Shaping a nanobody against a bacterial HPF/RaiA protein

A tryptophan on a helix, with an arginine and several acidic side chains nearby, marks this site on a ribosome-associated protein of the bacterial HPF/RaiA family. All structures here are computer models, and every effect on binding is predicted from them, not measured.

Target: MLVQVNRDRNIEGSAALAERVEATLREALDRFSNRITRIEVHLSDHNSAKGGANDKRCVLEARLAGLKPIAVSHEAPTIWQAVDGATRQLERSLDSTLGRLRDR

Starting nanobody: QVQLVEYGGGSVQAGGYLRLSCVASGSIDDIEYMGWYRQAPGKERELVASILLFGRTVYADSVKGRFTISRDNAKNTVYLQMNSLKPEDTAVYYCAAEDDDDIDLDYWGQGTQVTVSS

Backbone model:
């Protein structure tokens, strides 16, 4: 499973942030790692006004072997809340998609 | 702005256990990310475990099932319970936290030595 973290120009961050986000996704999605070929992560800050709420956004796109890609997004006050929320949405979508295939 | 101090390092025989703690002080608002890293002589620093404010954890493969990270947000403290220690766990262990206001700044403790002898 390949993980690629992309940050918008409005997000300044160290290489450590990208590595930590990658590690978080690998841990959370490990049980799907035989079905996921690639995860693309897009982190952005939509702060058009200083001090805006829920201005961080995480978009996850999961590319699956032999299935249609899944994309989810979440907005939150912090990068980590955006990542956590998007990750939970992706887990639910993968459970639903792969659970339907397995049950049938 | 934020200071991190590690406690609980020391020497132990293989198969033993240690519990590390890291206390955050200073200008503390809700710190989202806290973690433990380690560095053995001549090696690069590596993630051991991390924990988010709301409980999501990450572990290095080499420590899964042996180490447990936890945090007490009321005390601004993160813990690393290290069981079934092996000589390869010998390293300086560092606590780390991200700055809530400036995400490209990290805070690091000075480190605590863990030595596991055969």
């Amino acid at each position: 499973m390949l993980v690629q973290v992309n940050r918008d120009r409005n997000i300044e961050g160290s290489a450590a942030l990208a590595e930590r986000v990658e590690a978080t996704l690998r841990e959370a999605l490990d049980r799907f790692s035989n079905r996921i070929t690639r995860i693309e992560v897009h982190l952005s800050d939509h702060n058009s006004a200083k001090g805006g709420a829920n201005d961080k956004r995480c978009v996850l796109e999961a590319r699956l072997a032999g299935l249609k890609p899944i994309a989810v997004s979440h907005e939150a006050p912090t990068i980590w809340q955006a990542v956590d929320g998007a990750t939970r949405q992706l887990e639910r979508s993968l459970d639903s998609t792969l659970g339907r295939l397995r049950d049938r | 702005q934020v200071q991190l101090v590690e406690y609980g390092g020391g020497s132990v025989q293989a198969g033993g256990y240690l519990r590390l703690s890291c206390v955050a002080s200073g200008s503390i608002d809700d710190i989202e990310y806290m973690g433990w890293y380690r560095q053995a002589p001549g090696k690069e620093r590596e993630l051991v475990a991390s924990i988010l404010l709301f409980g999501r954890t990450v572990y290095a493969d080499s420590v899964k099932g042996r180490f447990t990270i936890s945090r007490d947000n009321a005390k601004n403290t993160v813990y690393l319970q290290m069981n079934s220690l092996k000589p390869e766990d010998t390293a300086v262990y560092y606590c780390a936290a991200e700055d809530d206001d400036d995400i490209d700044l990290d805070y690091w403790g000075q480190g605590t030595q863990v030595t596991v002898s055969s």

Numbering runs sequentially along each chain, not by an antibody scheme. Replacements are always in the binder, and each mutant is made from and compared with the incumbent, the best design so far.

Weaker or stronger: the binder with L52→P/E98→S/I103→T? Far weaker, by prediction, with no reliable pose. In the incumbent, L52 in CDR2 rests on target W80. In CDR3, E98 hydrogen-bonds to that tryptophan and forms a salt bridge with target R20, while I103 lies against target L17. Smaller side chains may leave these surfaces uncovered, but the three effects cannot be separated.

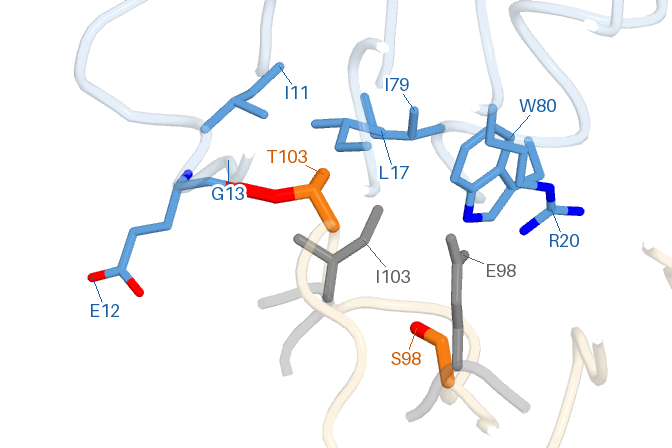
I103→T and E98→S near target L17, R20 and W80, with old side chains gray, new ones orange and target residues blue. These views use one predicted model apiece and draw its polar contacts as dashes; the text follows the consensus of the predictions, so the two can differ.

Is the L52→I/V58→L/E98→D mutant predicted to bind more strongly? No, it appears far weaker and finds no dependable placement. V58 in CDR2 normally fits against target A23, T24 and E27. Leucine might crowd that helix, and aspartate keeps the charge of E98 but shortens its reach.

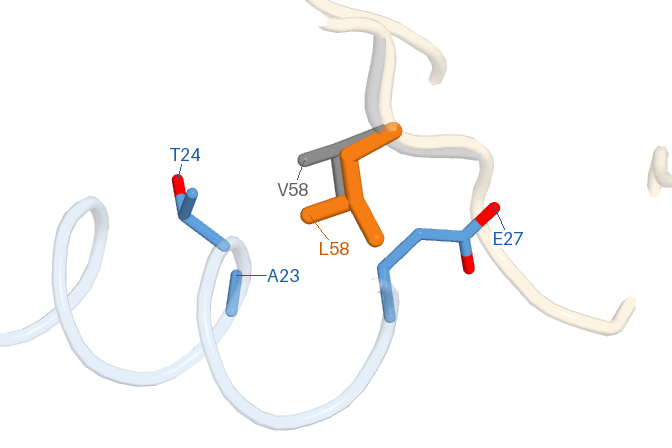
V58→L laid onto the incumbent's pose, beside target A23, T24 and E27.

Is the interaction likely to be reinforced by Y33→E? No, it is likely to be badly undermined, and the pose becomes uncertain. The CDR1 tyrosine lies against target R20 and W80. Glutamate could in principle pair with the arginine, but this single replacement suggests that the ring's broad surface is worth more.

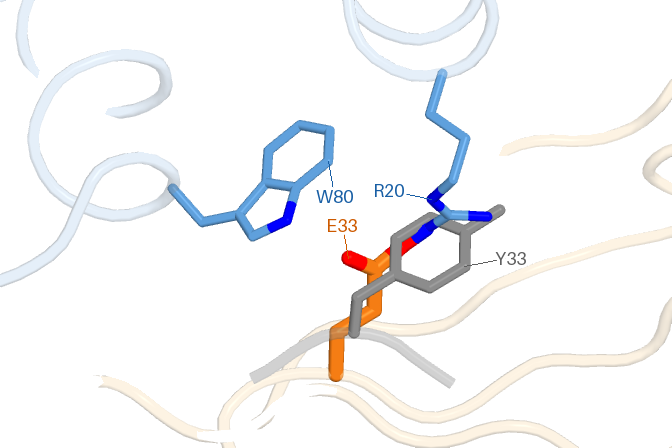
Y33→E beside target R20 and W80.

Weaker or stronger: the binder with Y33→F/L52→T/E98→F? Much weaker in the model, which cannot place it with confidence. All three positions border target W80. Position 33 keeps its ring, but phenylalanine at 98 adds bulk and can form neither the salt bridge nor the hydrogen bond.

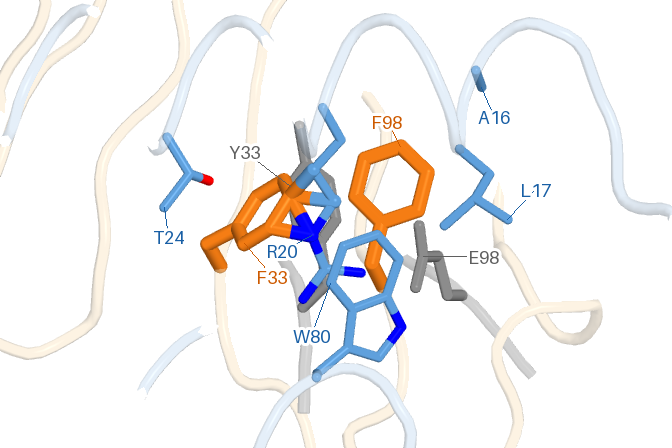
E98→F and Y33→F near target L17, R20 and W80.

Is R56→Q/V58→Y/E98→I predicted to tighten binding? No, binding appears weaker. R56 in CDR2 had salt bridges to target D84 and E91, whereas glutamine only grazes target R20. The binder shifts, setting Y58 against target R20, A23 and E27, and I98 against target A16, L17 and W80. Target R20 loses its bonds to binder positions 37, 98 and 106, and the new packing apparently fails to compensate.

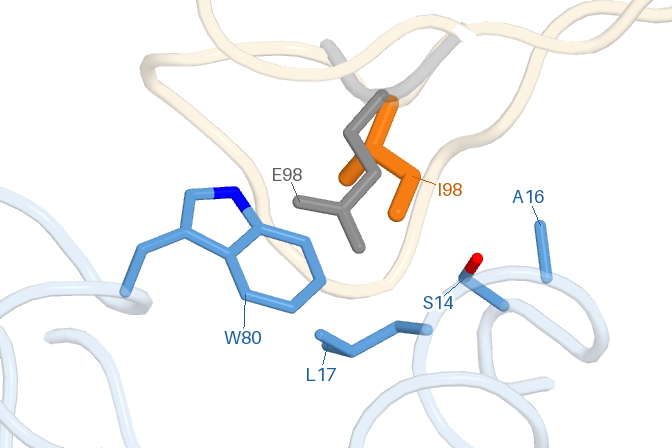
E98→I near target A16, L17 and W80, with the old binder laid onto the new pose.

Is the interaction likely to be reinforced by Y33→K/F54→Y/I103→L? No, it is predicted to suffer greatly, leaving no trustworthy pose. Lysine removes a ring and brings positive charge toward target R20, a plausible cause. The other replacements are milder, adding a hydroxyl to the CDR2 ring on target Q81 and D84 and reshaping the contact with target L17.

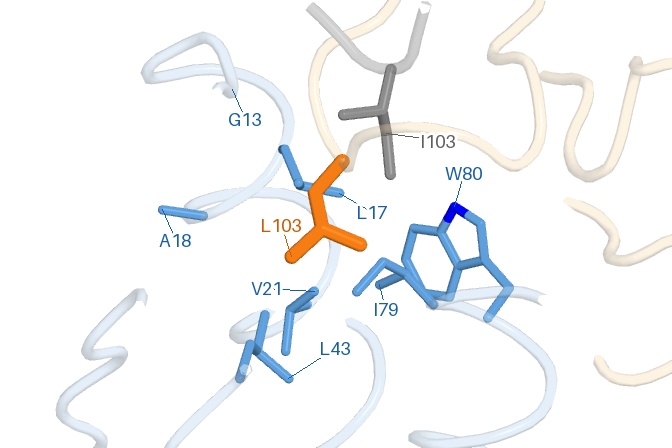
I103→L laid onto the incumbent's pose, near target G13, L17 and I79.

Weaker or stronger: the binder with Y33→N/I103→V/D104→T? Far weaker, the prediction says, and again without a settled pose. Threonine removes a CDR3 charge near target E12, but any relief may be outweighed by losing the ring on target W80 and shortening the side chain on target L17.

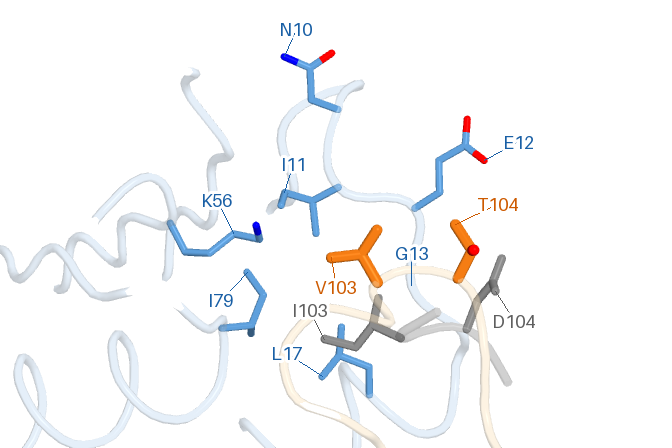
I103→V and D104→T near target E12, G13 and L17.

Is the D104→S mutant predicted to bind more strongly? Yes, it appears to. Aspartate sat against G13 in a target loop, close to the like charge of target E12. Serine keeps the contact and presumably sheds the repulsion. This mutant becomes the incumbent.

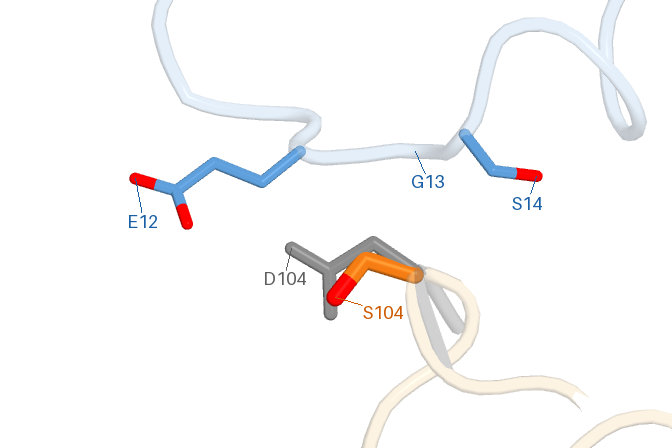
D104→S beside target E12, G13 and S14.

Is the interaction likely to be reinforced by Y33→F/R56→Y/E98→Q? No, it is likely much weakened, with no credible pose. The replacements remove the hydroxyl of Y33, which in this incumbent bonds to target R20, along with the salt bridges from R56 to target D84 and E91 and from E98 to target R20. Together these losses may be too much.

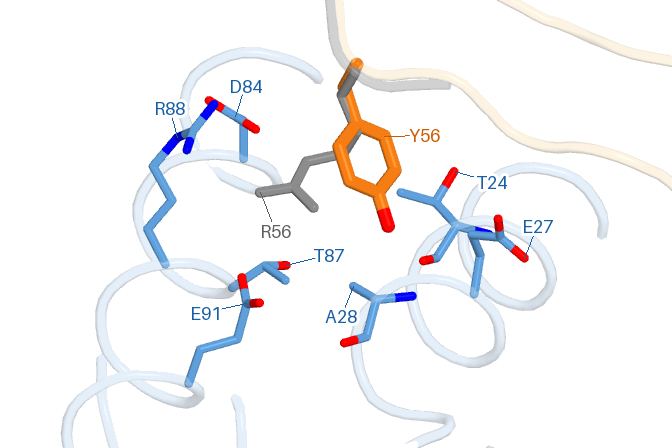
R56→Y laid onto the incumbent's pose, near target D84, T87, R88 and E91.

Weaker or stronger: the binder with L53→I/Y59→H/I103→L? Stronger, by prediction, and all three are carried forward. In CDR2, position 53 makes no lasting contact, and 59 only brushes target E27 before and after. L103 keeps the hydrophobic packing on target L17 and I79 and adds a backbone-to-backbone hydrogen bond with target S14. That may help, though no replacement is isolated and binder D102 now approaches the like charge of target E12.

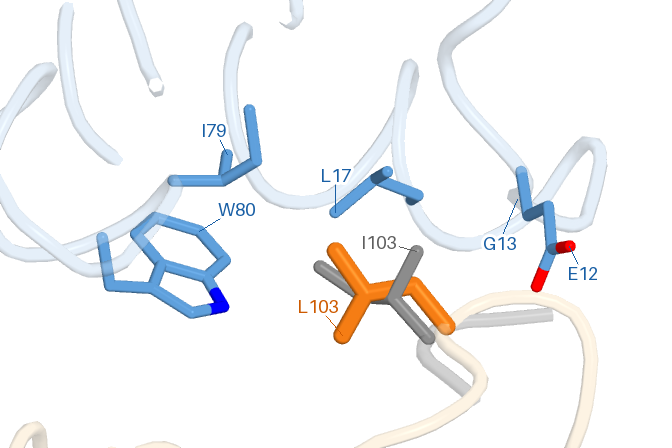
I103→L near target G13, L17 and I79.

Is R56→Y/V58→A/E98→Q predicted to tighten binding? Yes, binding appears stronger, making this the incumbent. Arginine paired with target D84 but sat near the positive target R88. Tyrosine spreads across target T24, A28, D84, T87, R88 and E91, hydrogen-bonding to E91. A58 touches only target A23, and Q98 keeps just the hydrogen bond to target W80.

Nearby, binder T57 and the H59 backbone gain hydrogen bonds to target E27, which loses its salt bridge to framework K64, and the F54 backbone bonds to target R88. Perhaps the small alanine lets CDR2 settle closer. The same Y56 and Q98 fared badly in an earlier combination, so their setting seems to matter.

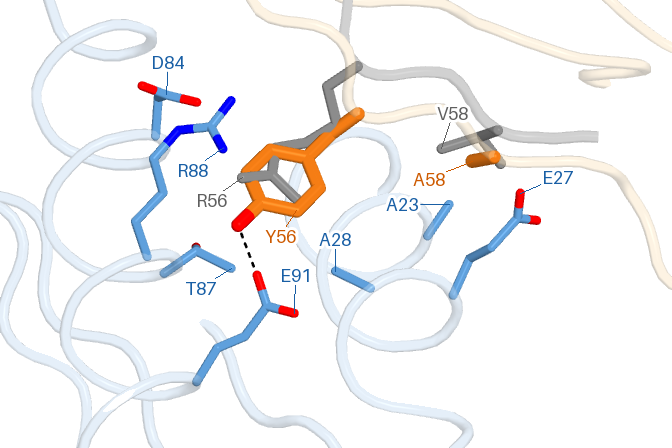
R56→Y and V58→A near target A23, E27, D84, R88 and E91.

Is the interaction likely to be reinforced by H59→Y? No, this reversion is predicted to undermine it severely. Histidine now bonds to target E27 through both side chain and backbone, while tyrosine hardly reaches it. Binder T57 also loses its bond to that glutamate, and Y56 its packing on target E91, although the K64 salt bridge returns. Histidine seems to support this arrangement of CDR2.

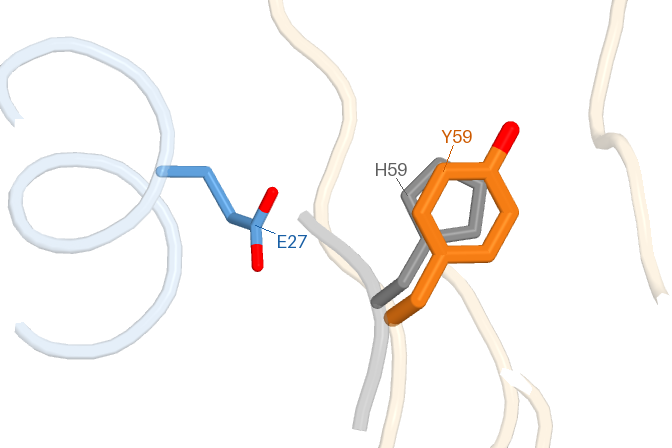
H59→Y beside target E27.

Weaker or stronger: the binder with L52→P/T57→A/S104→N? Far weaker, as modelled. Proline still touches target W80, and asparagine adds hydrogen bonds to the backbone of target G13 and S14. But alanine cannot bond to target E27 as threonine did, binder F54 loses its hold on target W80 and R88, and Y56 leaves target D84. Disturbing CDR2 probably costs more than CDR3 gains.

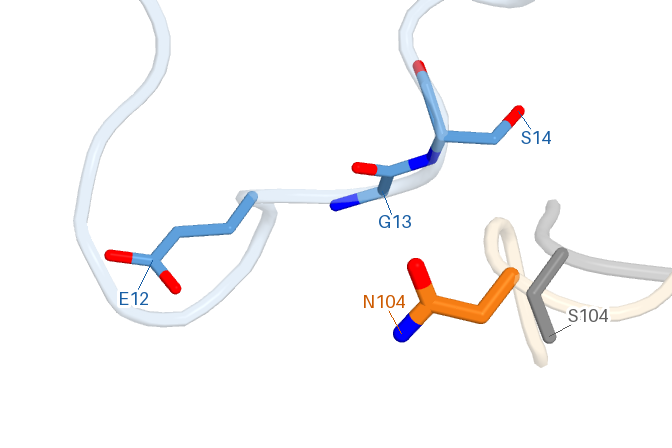
S104→N beside target E12, G13 and S14.

Is the D30→S/Y33→F/L52→T mutant predicted to bind more strongly? No, it appears comparable, and the incumbent stays. Position 30 in CDR1 makes no steady contact, and F33 covers target R20 and W80 as tyrosine did. T52 stays on target W80 and adds a hydrogen bond to target D84. Binder F54 trades contacts with target W80, Q81 and R88 for a backbone bond to D84, so gains and losses may cancel.

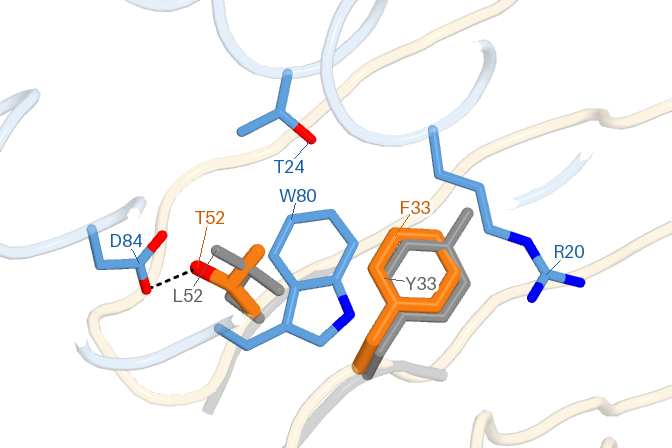
Y33→F and L52→T near target R20, W80 and D84.

Is the interaction likely to be reinforced by Y56→L? No, it is likely left about as is, so tyrosine stays. Leucine keeps the packing on target T24, D84 and T87 but gives up A28, R88 and E91. Filling this patch apparently matters more than the tyrosine's hydrogen bond.

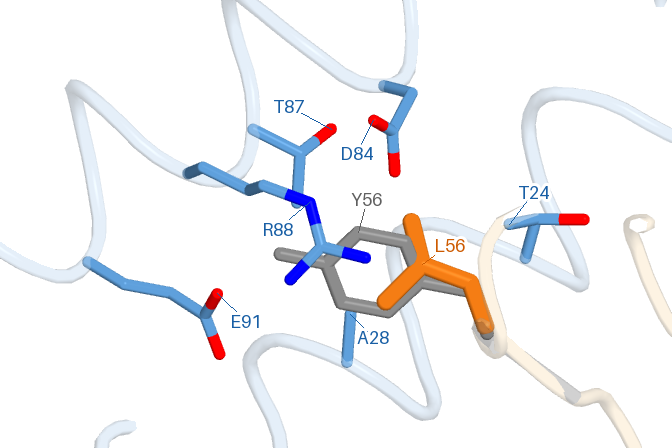
Y56→L near target T24, D84, T87 and E91.

Weaker or stronger: the binder with Y33→D/L52→V/T57→I? Much weaker by prediction, with no convincing pose. Aspartate takes the ring away from target R20 and W80, valine shortens another contact with that tryptophan, and isoleucine lacks the hydroxyl that bonded to target E27. Any of these could contribute.

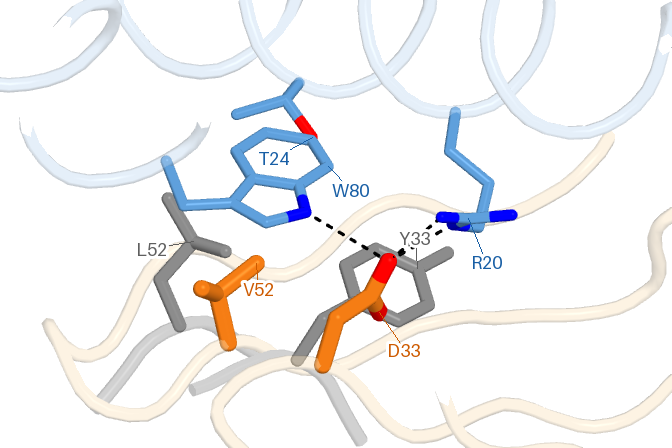
Y33→D and L52→V near target R20, T24 and W80.

The best design overall carries L53→I/R56→Y/V58→A/Y59→H/E98→Q/I103→L/D104→S. Its interface is modelled with confidence, and it is predicted to bind far better than the starting nanobody.

Final nanobody: QVQLVEYGGGSVQAGGYLRLSCVASGSIDDIEYMGWYRQAPGKERELVASILIFGYTAHADSVKGRFTISRDNAKNTVYLQMNSLKPEDTAVYYCAAQDDDDLSLDYWGQGTQVTVSS

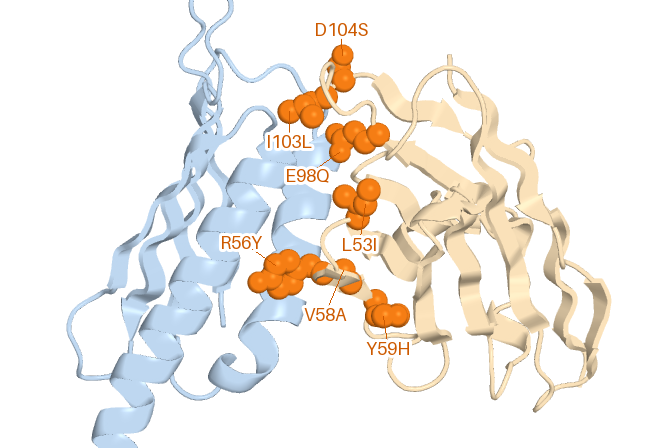
The final complex, with the target pale blue, the binder pale orange and side chains that differ from the start as orange spheres.

The predictions favor a binder that surrounds target W80 with an aromatic ring at 33, packing from L52 and F54, and a hydrogen bond from Q98, while framework Y37 and CDR3 D106 hold target R20. They favor a bulky neutral side chain at 56, tyrosine or leucine, over target T24, D84 and T87. Target E27 is best served by T57 and H59, with a small alanine between them. In CDR3, hydrophobic L103 suits target L17 and I79, and a small neutral serine suits 104. The predictions argue against a non-aromatic side chain at 33, an acid at 104 beside target E12, and replacements that break the hydrogen bonds from CDR2 to target E27.